# Side-chain choices in an antibody Fv against a DNA polymerase V subunit

The target is the autoproteolytic subunit of bacterial translesion error-prone DNA polymerase V.

Target sequence: MGHAQAVPLFASFVRAGFPSPAEDYIEGSLDLNRHLIRHPAATFIVRVEGESMTGAGIFPGDLLVVDRSVEPRDGHVVIAAVGGELTVKRLRGRPGAWRLVAEHPDFPPIVLDGDADDPSAAVWGVVTSAVRRLAGGG

Starting Fv, numbered sequentially along each chain: VH: QVQLVQSGAEVKKPGASVKVSCKGSGYTFADDFMHWVRQAPGQRLEWIGEIFPETRFARYNQKFKGRVTLTVDISASTAYMELSSLRSEDTAVYYCARIGADTNAMDIWGQGTLVTVSS VL: DVVMTQSPLSLPVTPGEPASISCRSSQSVAEDEDVNFLNWYLQKPGQSPQLLIYGASNRYSGVPDRFSGSGSGTDFTLKISRVEAEDVGVYYCMQNLLYPFTFGQGTKVEIK

All structures and binding outcomes here are computed rather than measured.

## The contacts around target A42 and W124

The first candidate combines F to L at VH position 33 with F to Y at VL position 101. VH F33 rests against target A42, R68 and S69, while VL F101 only grazes R68. For this variant, predicted binding deteriorates sharply, and the starting design remains the running best. No reliable model of the complex emerges, so contacts cannot explain the loss.

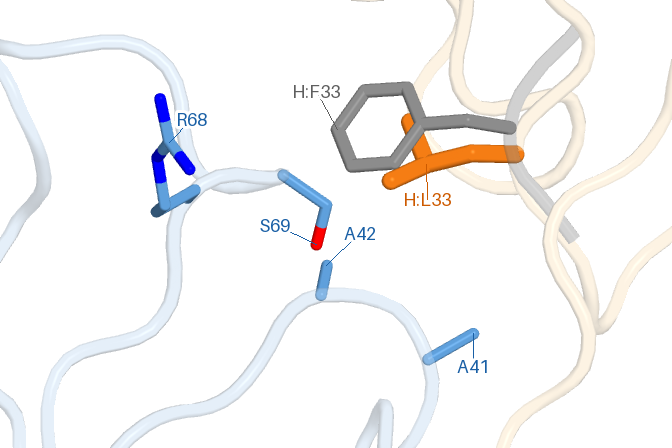
F to L at VH position 33, with the old side chain gray, the new one orange, and target A41, A42, R68 and S69 blue. These views use one predicted model apiece and draw its polar contacts as dashes; the text goes by what most predictions agree on, which may be fewer bonds.

Next is D to S at VH position 32, where the aspartate brushes target A41. Placed in the running best, this mutation shifts predicted binding favorably and is kept. Serine makes the same marginal contact, so the benefit may come from removing a charge near the interface.

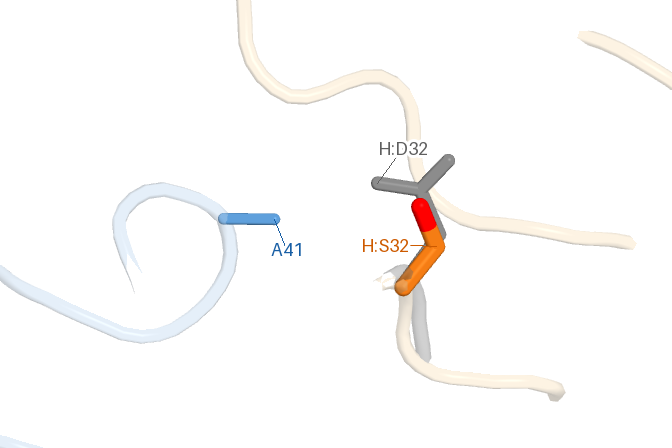
D to S at VH position 32, beside target A41.

S to L at VH position 32 is then paired with L to F at VL position 97. The serine grazes target A41, while VL L97 lies against target W124 and hydrogen-bonds to it through the backbone. The pair yields a binder predicted to be tighter, and both mutations carry forward.

VH L32 still hardly reaches A41. VL F97 keeps the hydrogen bond and meets target L86, although VH A101 loses contact with target A41 and VL Y99 with target W124. The larger ring plausibly covers more hydrophobic surface, but neither mutation can be credited alone.

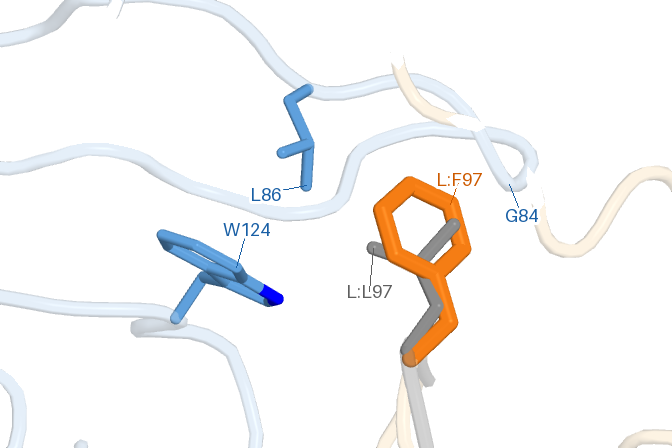
L to F at VL position 97, with target G84, L86 and W124.

## The target loop from R68 to P72 and its surroundings

F to L at VH position 57 replaces a ring that spans target S69, V70, E71, P72 and S120. Applied to the running best, it is predicted to disfavor binding and is dropped. Leucine retains the first three contacts but misses P72 and S120. A branched side chain may fit this loop less well than a flat one.

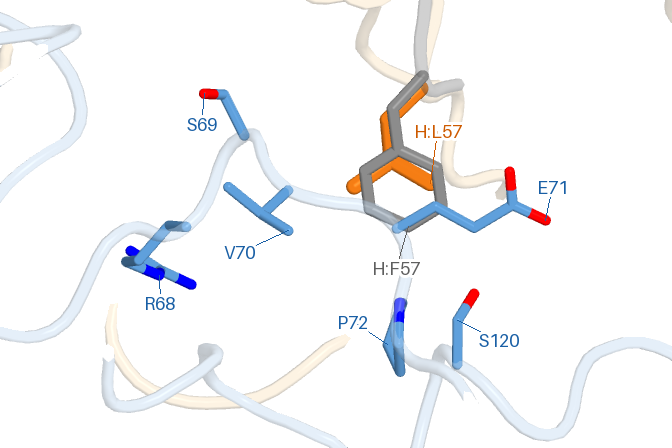
F to L at VH position 57, with target R68 through P72 and S120.

Another candidate joins F to L at VH position 33 with F to I at VL position 37. The VH ring contacts target A42, R68 and S69, and the VL ring contacts target F44 and W124. The computed call is greatly weakened binding, so neither is kept. VH L33 retains only A42, and VL I37 has no lasting contact. Losing aromatic packing at two sites probably outweighs the contacts gained by VH R59 and VL Y99.

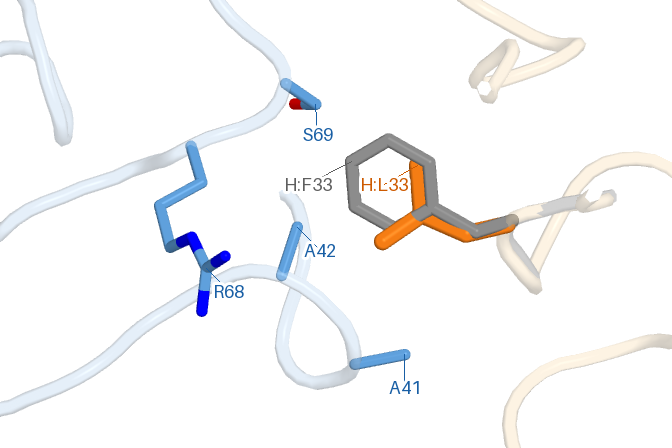
F to L at VH position 33, with target A41, A42, R68 and S69.

D to E at VH position 102 comes with L to F at VL position 98. The aspartate has no stable target partner, and the leucine sits against target G84. With both in place, predicted binding is about the same as for the running best, which is retained. VH E102 remains unengaged, while VL F98 adds target A81 to G84. An extra contact need not bring a gain.

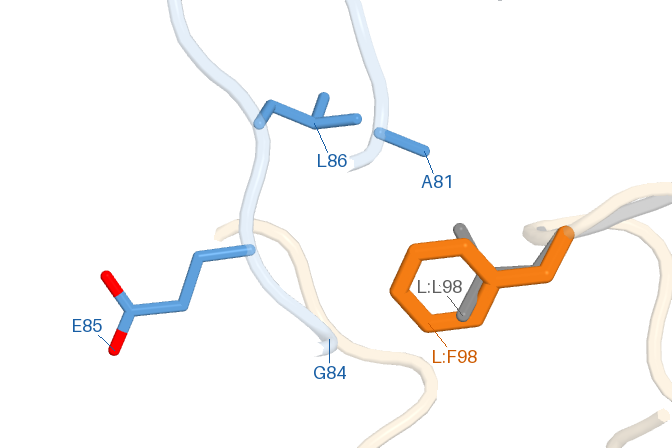
L to F at VL position 98, with target A81, G84, E85 and L86.

F to H at VH position 57 alters the ring lying along target S69 through P72 and S120. For this variant, predicted binding persists essentially unchanged, and phenylalanine stays. Histidine touches only S69, V70 and E71, just as leucine does, so the contacts do not explain their different outcomes. The likely distinction is histidine's flat aromatic ring.

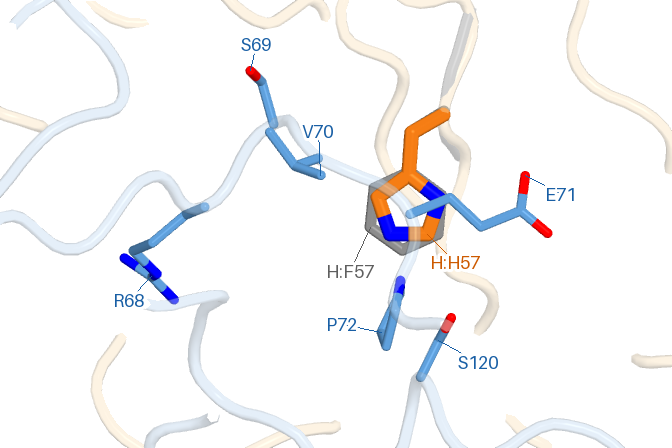
F to H at VH position 57, with target R68 through P72 and S120.

F to K at VH position 52 replaces a ring set against target H39, A42 and S69. Placed in the running best, it shifts predicted binding very unfavorably and is discarded. Lysine keeps only S69, and nearby VH T55 loses its packing against target H39 and S69. A flexible, charged chain seems unable to fill the ring's space or support its neighbor.

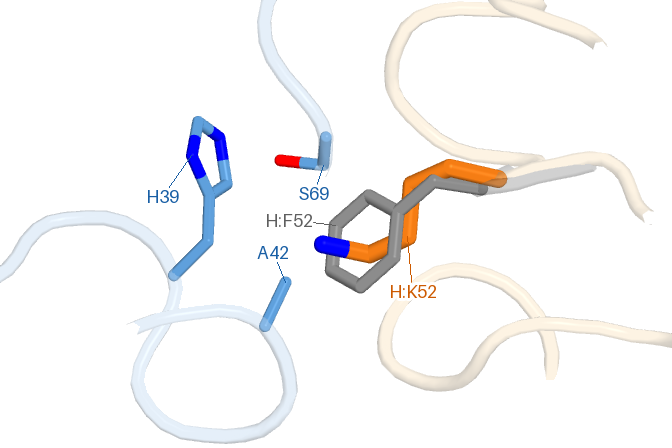
F to K at VH position 52, with target H39, A42 and S69.

F to Y at VH position 57 is combined with Y to A at VL position 99. VH F57 covers target S69 through P72 and S120, while VL Y99 leans on target R68 and hydrogen-bonds to it. The pair yields a binder predicted to be roughly equivalent to the running best and is not adopted.

VH Y57 keeps every contact except S120, consistent with a preference for rings. VL A99 disengages, VH T55 loses target H39, and VH R59 loses its bond to target V123. However, VH E50 forms a salt bridge with target R68, which may compensate.

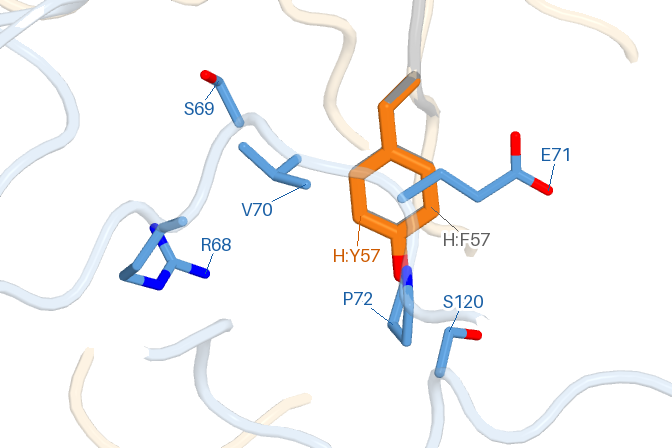
F to Y at VH position 57, with target R68 through P72 and S120.

F to M at VH position 33 changes only the residue seated against target A42, R68 and S69. Applied to the running best, it is expected to disfavor binding and is dropped. Methionine merely skims A42 and R68, and VH T55 loses target H39. Hydrophobicity alone appears insufficient here without the ring's breadth and rigidity.

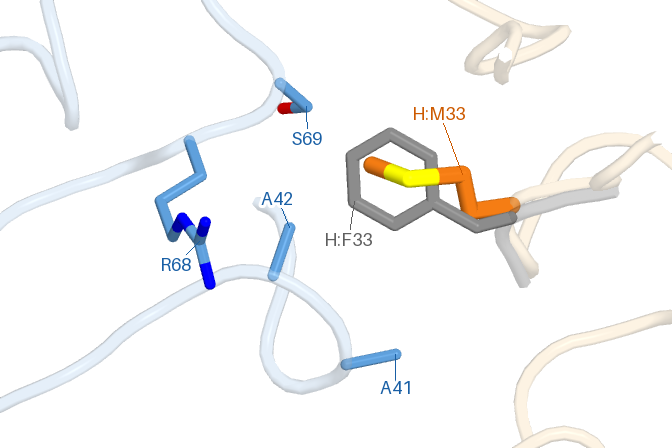
F to M at VH position 33, with target A41, A42, R68 and S69.

## The target strands bearing L86 and W124

R to Y at VH position 59 accompanies F to M at VL position 37. The arginine hydrogen-bonds to the backbone of target R68, V123 and W124, and the phenylalanine contacts target F44 and W124. The prediction is much weaker binding, and the running best stands. There is no dependable structure to inspect. Tyrosine cannot reproduce arginine's several hydrogen-bond donors, but the missing VL ring could also be responsible.

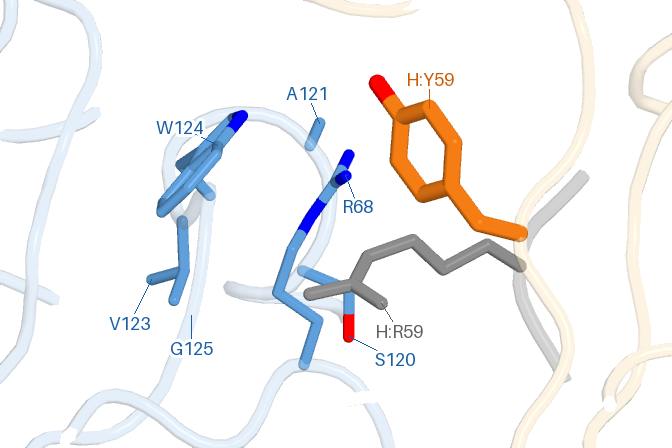
R to Y at VH position 59, with target R68, S120, A121 and V123 through G125.

E to I at VL position 31 replaces a glutamate in faint contact with target V46 and L86. With isoleucine in place, predicted binding is stronger, and this candidate becomes the running best. VL I31 settles against target L86 and W124. This nonpolar patch probably suits a hydrocarbon side chain better than a carboxylate, which is costly to remove from water.

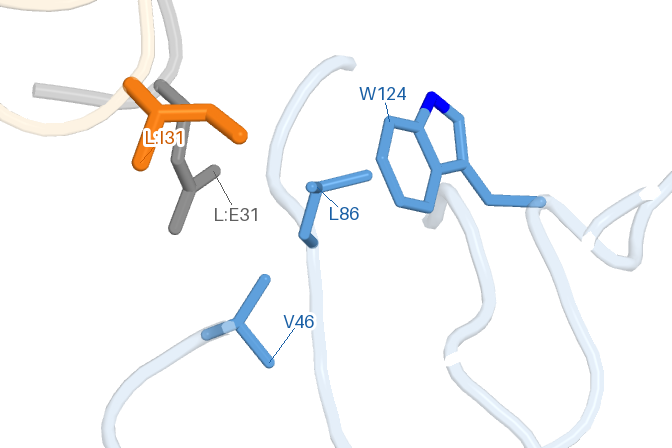
E to I at VL position 31, with target V46, L86 and W124.

## The target loops around S69 and G84

F to V at VH position 57 shortens the side chain covering target S69 through P72 and S120. For this variant, predicted binding deteriorates, so phenylalanine stays. Valine, like leucine, reaches only S69, V70 and E71. Both aliphatic replacements fare worse than histidine, again suggesting that ring shape matters.

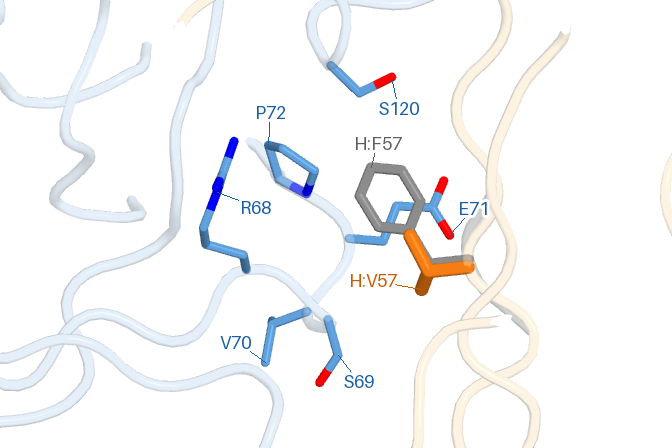
F to V at VH position 57, with target R68 through P72 and S120.

F to T at VL position 101 removes a ring that just reaches target R68. Placed in the running best, it leaves predicted binding about where it was and is not kept. Threonine makes no persistent contact, and VH F33 loses its packing against R68. The VL ring apparently contributes little.

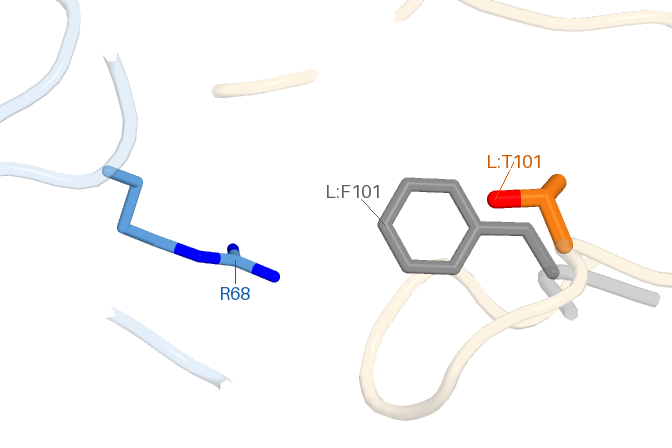
F to T at VL position 101, beside target R68.

Q to L at VL position 27 changes a residue that brushes target G84. It yields a binder predicted to be comparable to the running best, which stands. Leucine makes the same glancing contact, probably burying too little surface for its hydrophobicity to help.

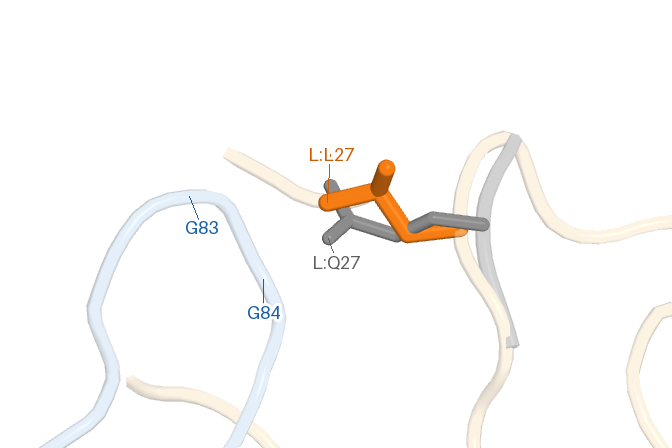
Q to L at VL position 27, with target G83 and G84.

T to H at VH position 55 replaces a small residue that touches target S69 and hydrogen-bonds to its backbone. Applied to the running best, it disfavors binding in the prediction and is dropped. Histidine keeps those interactions, adds another hydrogen bond to S69, and reaches target H39 and V70. Yet VH F52 loses target A42, and VH R59 loses its bond to target V123. The bulkier residue seems to gain contacts at its neighbors' expense.

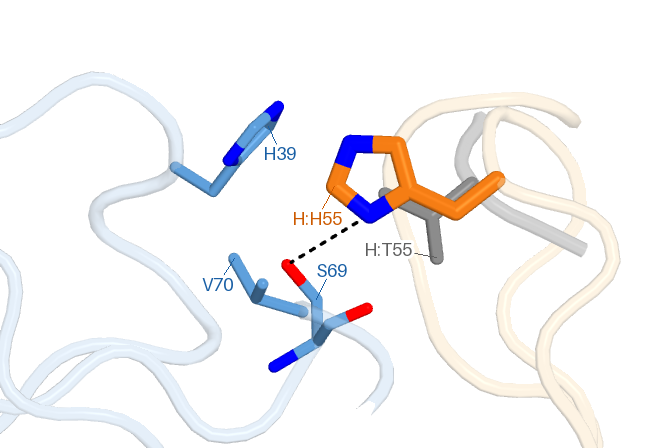
T to H at VH position 55, with target H39, S69 and V70.

## The whole interface

The best design overall carries D to L at VH position 32, E to I at VL position 31 and L to F at VL position 97. Its predicted binding is far better than that of the start, and its interface is modelled with confidence.

Final sequence: VH: QVQLVQSGAEVKKPGASVKVSCKGSGYTFADLFMHWVRQAPGQRLEWIGEIFPETRFARYNQKFKGRVTLTVDISASTAYMELSSLRSEDTAVYYCARIGADTNAMDIWGQGTLVTVSS VL: DVVMTQSPLSLPVTPGEPASISCRSSQSVAIDEDVNFLNWYLQKPGQSPQLLIYGASNRYSGVPDRFSGSGSGTDFTLKISRVEAEDVGVYYCMQNFLYPFTFGQGTKVEIK

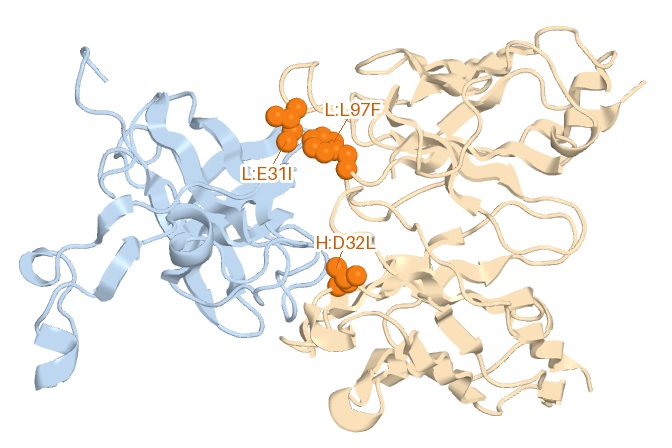
The final complex, with the target pale blue, the binder pale orange and side chains that differ from the start as orange spheres.

Against target H39, A42 and the R68 to P72 loop, the predictions favor phenylalanine at VH positions 33 and 52, a compact threonine at VH 55, and an aromatic ring at VH 57. At VH 32 they favor an uncharged residue over aspartate. Over target L86 and W124 they favor hydrophobic cover from VL I31 and probably VL F97. VH R59, which bonds to the target backbone, and VL F37, which covers target F44 and W124, also appear worth keeping, although both are changed only in paired mutations.

The predictions disfavor nonaromatic replacements for the three VH rings, added bulk at VH 55, and a carboxylate beside target L86. Changes at VL 27, 98 and 101 bring no predicted gain. New contacts appear most useful when they cover the target's hydrophobic patch while preserving the VH rings and the hydrogen bonds to its backbone.